Fitting a minibinder to a glyoxalase

How can a small protein cover a surface where nonpolar side chains lie among charges and exposed backbone? It must bury the former while giving the polar groups partners to replace water. Here the surface belongs to a glyoxalase from Brucella cytisi, and the binder has 77 residues.

Target sequence: MNLIAHVEIPVANLERAMRFYSAVFGVTFGHVVTIHGNRMAYFPFKEGKDGAGAVLAEGDAYVPTVHGAIIYFNVDEVDAVINKAAQEGREMLFPKTPVGNGFVAEIRDSEGNRIAIQTT

Starting binder: MTITLTLNGITVDVERDGDFFEVSYIDKDGEEYIMILIKEQVEKGEYDKALLKLNSNGAFSEAEFQKIVDAILELLN

The two are predicted to dock like this:
Amino acid sequence: MNLIAHVEIPVANLERAMRFYSAVFGVTFGHVVTIHGNRMAYFPFKEGKDGAGAVLAEGDAYVPTVHGAIIYFNVDEVDAVINKAAQEGREMLFPKTPVGNGFVAEIRDSEGNRIAIQTT
Amino acid sequence: MTITLTLNGITVDVERDGDFFEVSYIDKDGEEYIMILIKEQVEKGEYDKALLKLNSNGAFSEAEFQKIVDAILELLN
């Protein structure tokens, strides 16, 4: 059993964050779950694969930060994501860098979080 | 710009804000649904997967979804 069971990405504005992640990563959202006054939008989850599910979480305890844990997103191509983030006005925080057989980069999301993207 | 529909007793808001199209509603159980499309997806007709997620609760028939699509396309133009 993997130790990390679930990831919650803090957002200040759920709809703004859903727009960013939809535009930049091409993910599809739908059901917004409310749990104790917190609104949660779930990332697509592939059944039968190892790894953690994730949500965008809006609520009092969910404060975006550039100084927090860095979530790594698997993408097909780093440049495409960087370009789409730039079209959304979001800065690159760490340039496209070779790592093993792939690349990594870091960007700021719409909420101010530092997030990472990687290929394999 | 917003188009409001009433489908199966549910109020559905279809909104365009710049390059973003947002479809939102609250179902009969009080659960919130929000679908987001970008202009490029709408122009290419690439919204079937998003519509399936929007109706994950089974709230709307195919004909009712077509009315949502028609509203999206009206806001595109």

All structures and rankings are computed predictions, untested by experiment. Each trial alters the incumbent, the best design so far, and is compared with it. Residues belong to the binder unless marked as the target's.

What happens when E31→D and E32→D shorten neighboring acids? E31 hydrogen-bonds to target H31, while E32 pairs its backbone with target V32 and forms a salt bridge with target R39. The variant ranks far lower and has no reliable predicted placement. Charge is conserved, so reach or strand preference probably matters.

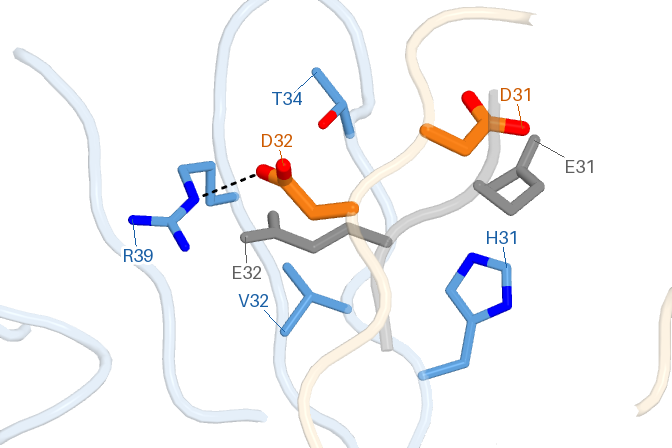
E31→D and E32→D near target H31, V32 and R39, with old side chains gray, new ones orange and target residues blue. Only one of the repeated predictions is pictured each time, with dashes for its possible hydrogen bonds; the text goes by what most predictions agree on, which may be fewer bonds.

How do E32→M and I34→L fare? E32 bridges to target R39; I34 lies against target E15, M18 and V32 and shares a backbone hydrogen bond with target G30. This pair ranks far lower, leaving the docking uncertain. Either the lost charge or the loss of isoleucine's strand-favoring branch could be responsible.

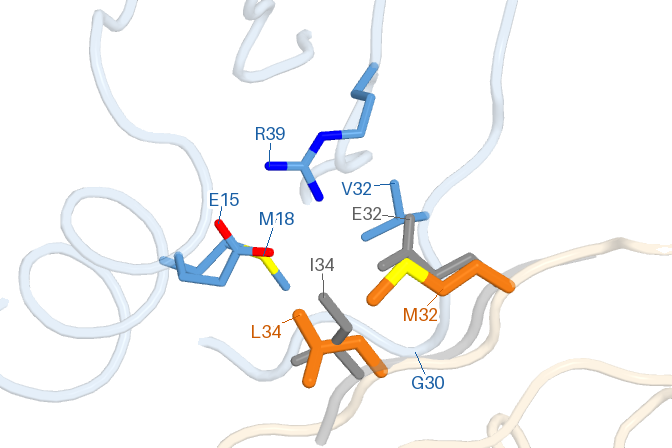
E32→M and I34→L beside target E15, M18, V32 and R39.

What follows from I36→A and A50→N? I36 rests on target M18 and R19, and A50 grazes target T28. The result ranks far lower, without a dependable complex. Alanine may leave a hollow against the target helix, though this trial cannot separate the replacements.

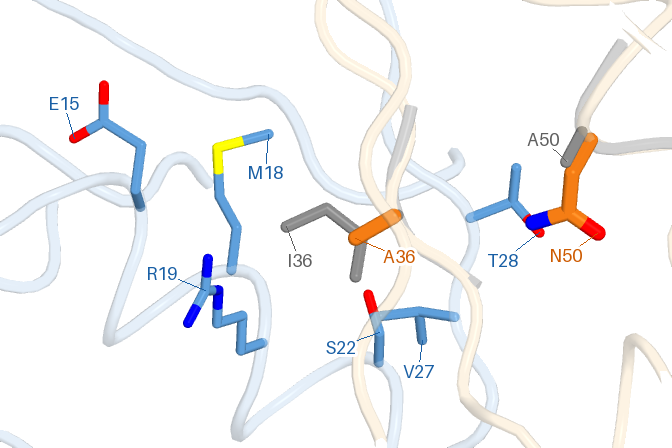
I36→A and A50→N, overlaid on the earlier pose, near target M18, R19 and T28.

Where do D17→G and E32→Q lead? These strand acids pair with target R19 and R39, respectively. The design ranks far lower, and its placement is unresolved. Losing attraction to either arginine is a plausible cause, as is glycine's flexibility.

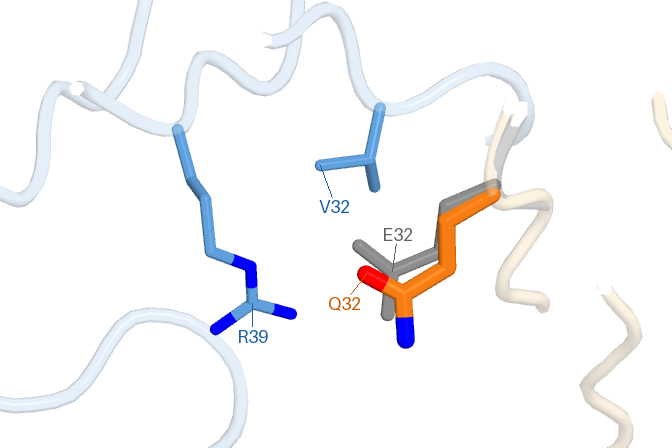
E32→Q, overlaid on the earlier pose, near target V32 and R39.

What about E22→G with Y33→Q? E22 forms a salt bridge with target R19, and Y33 leans on target H31. Together they rank far lower, with no trustworthy arrangement. Glycine may loosen the sheet, while glutamine lacks tyrosine's broad packing face.

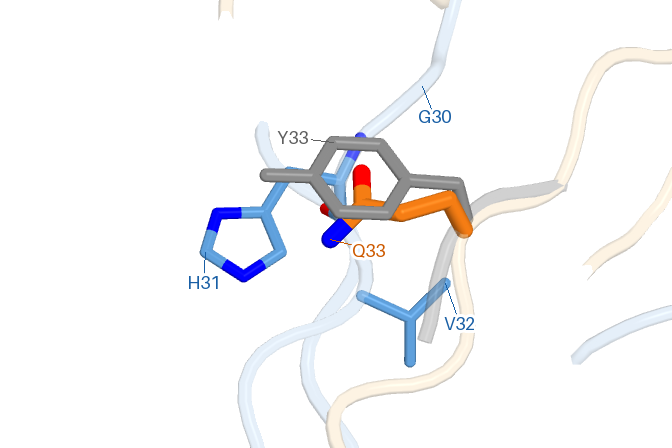
Y33→Q, overlaid on the earlier pose, beside target G30, H31 and V32.

What do I38→L and K49→E bring? I38, on the fourth strand, meets target A23; K49, on the second helix, brushes target T28. The variant ranks higher and becomes the incumbent. Both new residues keep the old contacts, which therefore do not explain the gain.

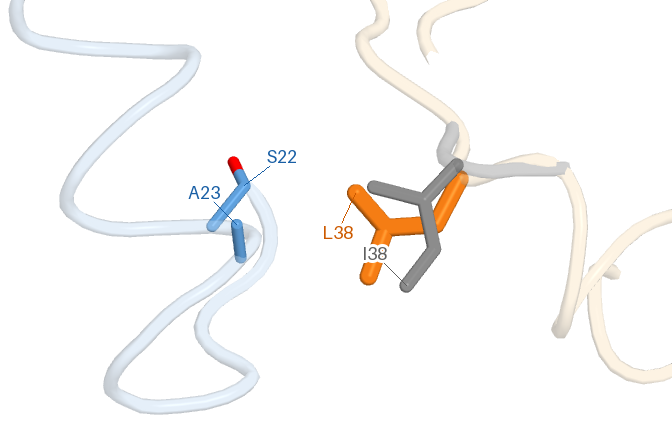
I38→L beside target S22 and A23.

How does this incumbent respond to F20→D and L38→M? F20 covers target R19 and A23, and L38 also meets that alanine. The design ranks far lower and cannot be placed confidently. Aspartate could attract arginine, but this patch may need the ring's nonpolar cover; methionine could also contribute.

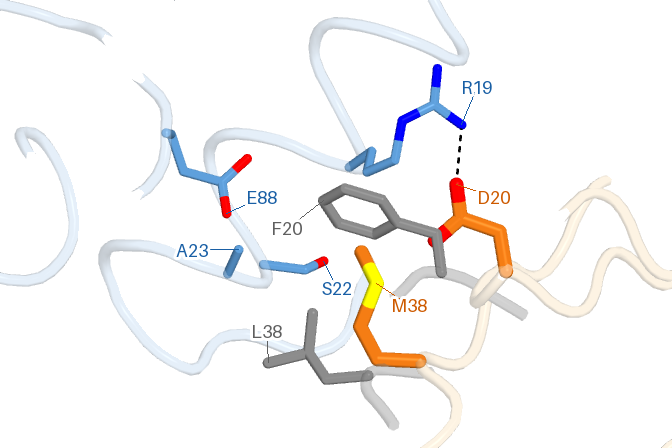
F20→D and L38→M near target R19, A23 and E88.

What is the effect of E22→Q with A50→N? E22 bridges to target R19, while A50 only skims target T28. This pair ranks higher, and both are carried forward. Q22 hydrogen-bonds to target R19, binder E15 gains a salt bridge to it, and N50 settles against target T28. A neutral amide may ease crowding among the acids around that arginine. Since N50 is tolerated here, I36→A looks the likelier cause of the earlier drop.

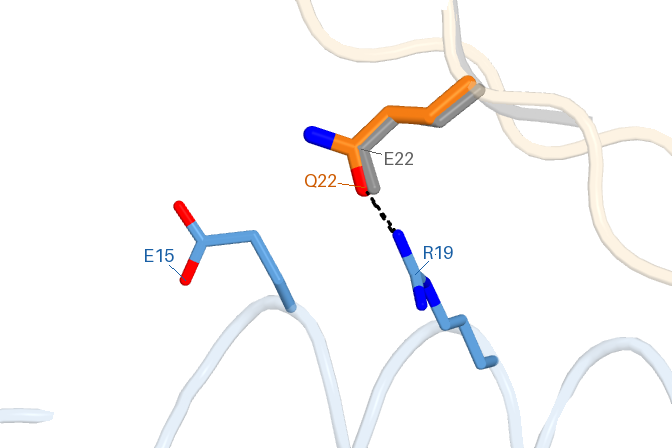
E22→Q near target E15 and R19.

What if E31→R and Y33→R replace the residues lying against target H31? The variant ranks far lower, with its docking in doubt. Removing the acid's hydrogen bond and the aromatic ring while clustering positive charge probably suits this histidine poorly.

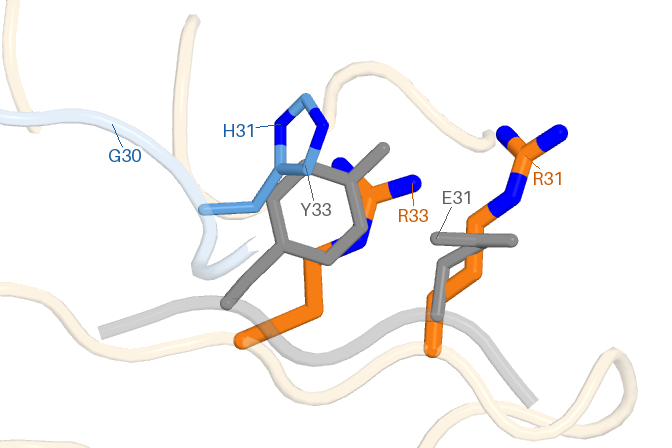
E31→R and Y33→R beside target G30 and H31.

And if E31→R accompanies F20→H? E31 bonds to target H31, and F20 lies over target R19 and A23. Again the design ranks far lower, lacking a credible placement. Suspicion falls on the repeated arginine, although histidine's smaller, polar ring may also be costly.

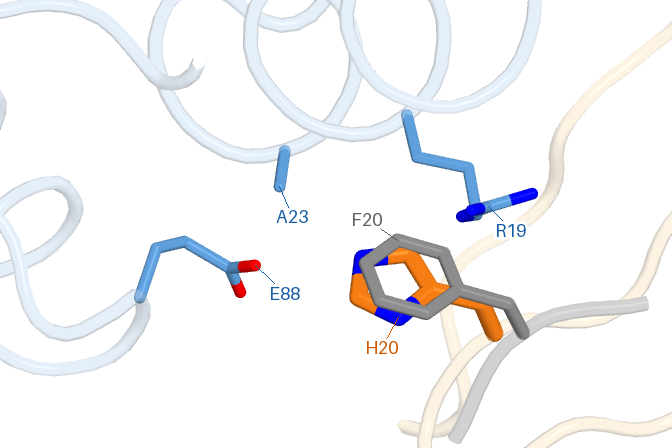
F20→H near target R19, A23 and E88.

How do the neutral replacements E31→S and E32→Q compare with the acids that engage target H31 and R39? They rank far lower. S31 scarcely reaches target H31; Q32 keeps the backbone pairing but offers target R39 a hydrogen bond instead of a salt bridge. Elsewhere, contacts with target T28 shift from E49 and K53 toward N50, and F20 reaches target E88. Backbone pairing alone appears insufficient.

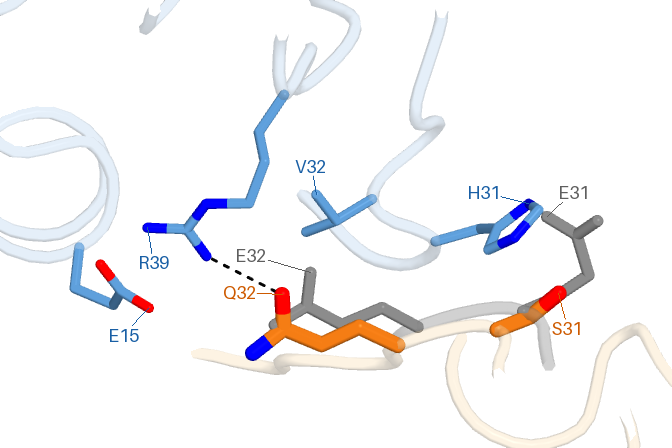
E31→S and E32→Q near target H31, V32 and R39.

What comes of K53→R and F65→L? K53 touches target T28 and bonds to its backbone, whereas F65, on the third helix, has no lasting target contact. The pair ranks higher and enters the incumbent. R53 hydrogen-bonds to target T28 and spreads onto target F29 and P44. E49 gains a hydrogen bond to target T28 as N50 loses its packing there, and Y33 reaches target G30. Arginine's broad, flat end plausibly helps, though L65, still off the interface, could act through the fold.

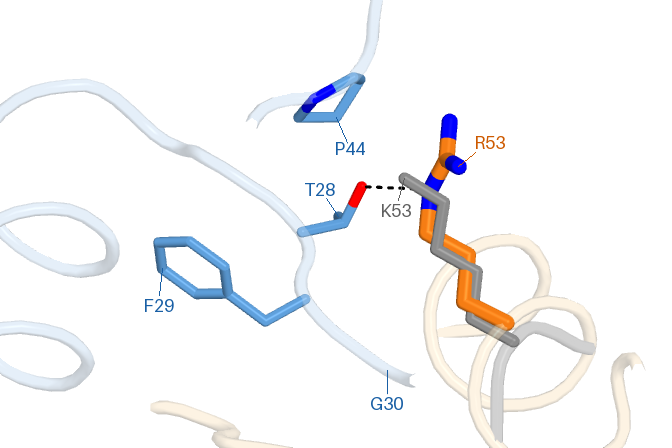
K53→R beside target T28, F29 and P44.

What does added bulk from L54→F and G58→L do? Neither original residue steadily touches the target. The variant ranks lower. F54 just grazes target G30, L58 finds no partner, and R53 leaves target F29 and shifts its hydrogen bond to the backbone of target T28. Replacing a loop glycine may strain the binder.

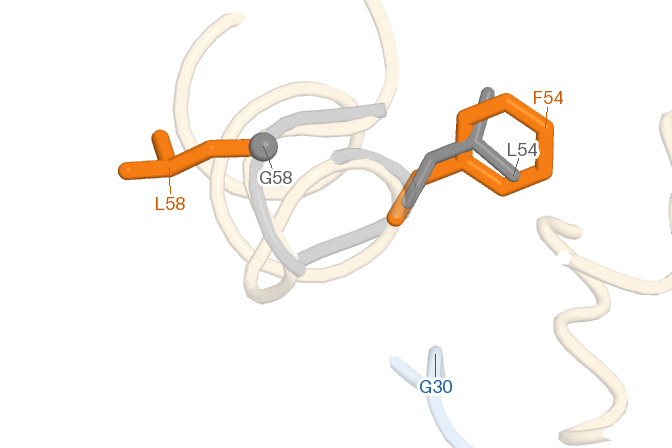
L54→F and G58→L with target G30.

What if L54→F comes with G45→S, at another loop position without steady target contact? The ranking is about level, so the incumbent stays. S45 remains unengaged, F54 brushes target G30, and R53 again loses target F29. This suggests, without isolating it, that G58→L drove the preceding decline.

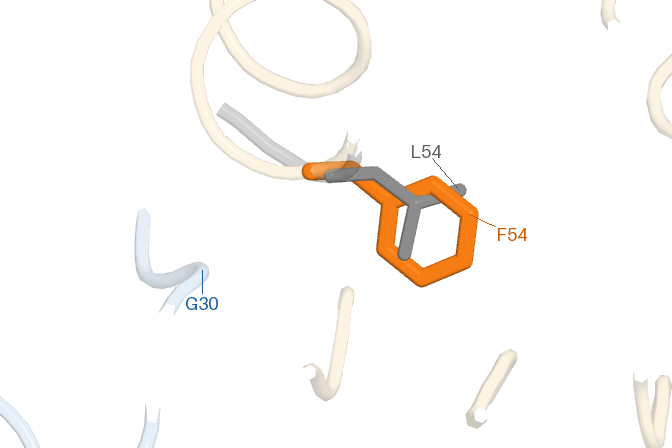
L54→F near target G30.

How do D17→Y and E32→K perform in place of the acids paired with target R19 and R39? The design ranks far lower, and no convincing complex emerges. Neither salt bridge can survive, and lysine probably repels target R39, whatever attraction nearby target E15 offers.

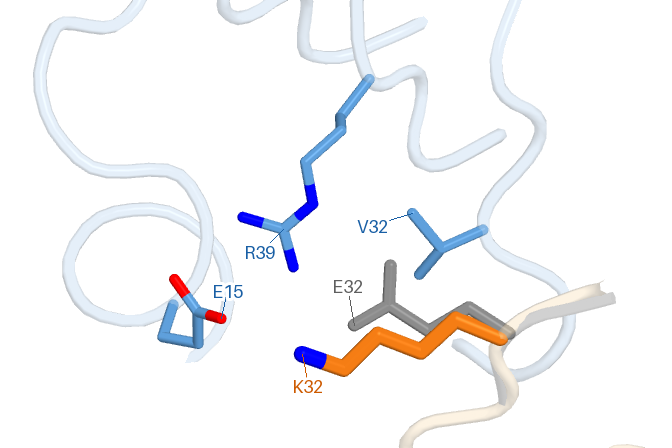
E32→K, overlaid on the earlier pose, near target E15, V32 and R39.

What results from T2→I and I72→S, in the first strand and third helix, where neither residue holds a target contact? The rank is essentially unchanged, and neither is kept. N50 regains packing on target T28, while E49 and R53 lose their hydrogen bonds to it and binder E15 loses its salt bridge. Those particular bonds may be dispensable.

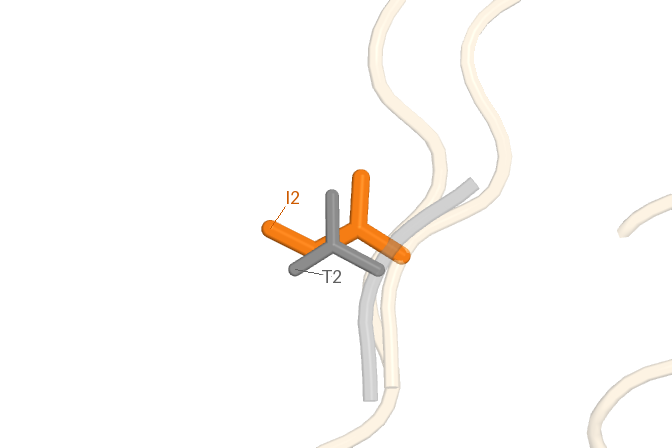
T2→I, with no target residue close enough to draw.

The best design carries E22→Q, I38→L, K49→E, A50→N, K53→R and F65→L, and ranks far higher than the start.

Final binder: MTITLTLNGITVDVERDGDFFQVSYIDKDGEEYIMILLKEQVEKGEYDENLLRLNSNGAFSEAELQKIVDAILELLN

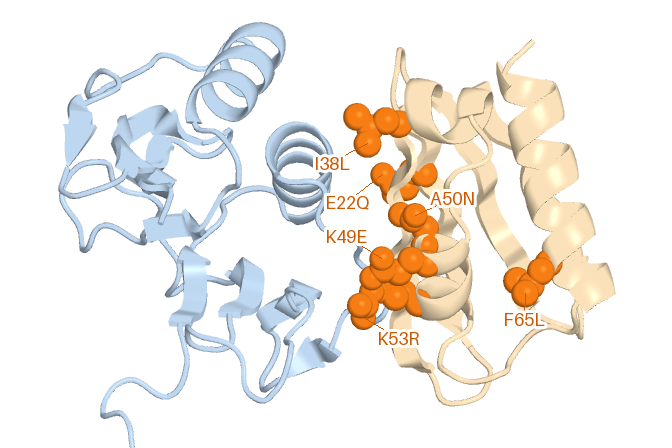
The final complex, with the target pale blue, the binder pale orange and changed side chains as orange spheres.

The predictions favor a strand whose backbone pairs with target G30 and V32, bearing long acids at 31 and 32 for target H31 and R39, and an aromatic ring at 33. They favor nonpolar F20, I34, I36 and L38 over the target helix from M18 to A23, with acidic D17 and neutral Q22 attending target R19. Around target T28, the preferred combination includes E49 and a long, broad R53.

Because replacements come in pairs, individual preferences remain inferences. Still, the predictions argue against shortening, neutralizing or reversing the acids at 31 and 32, putting small or polar side chains at 20 and 36, introducing glycine into the sheet, or adding bulk at loop position 58.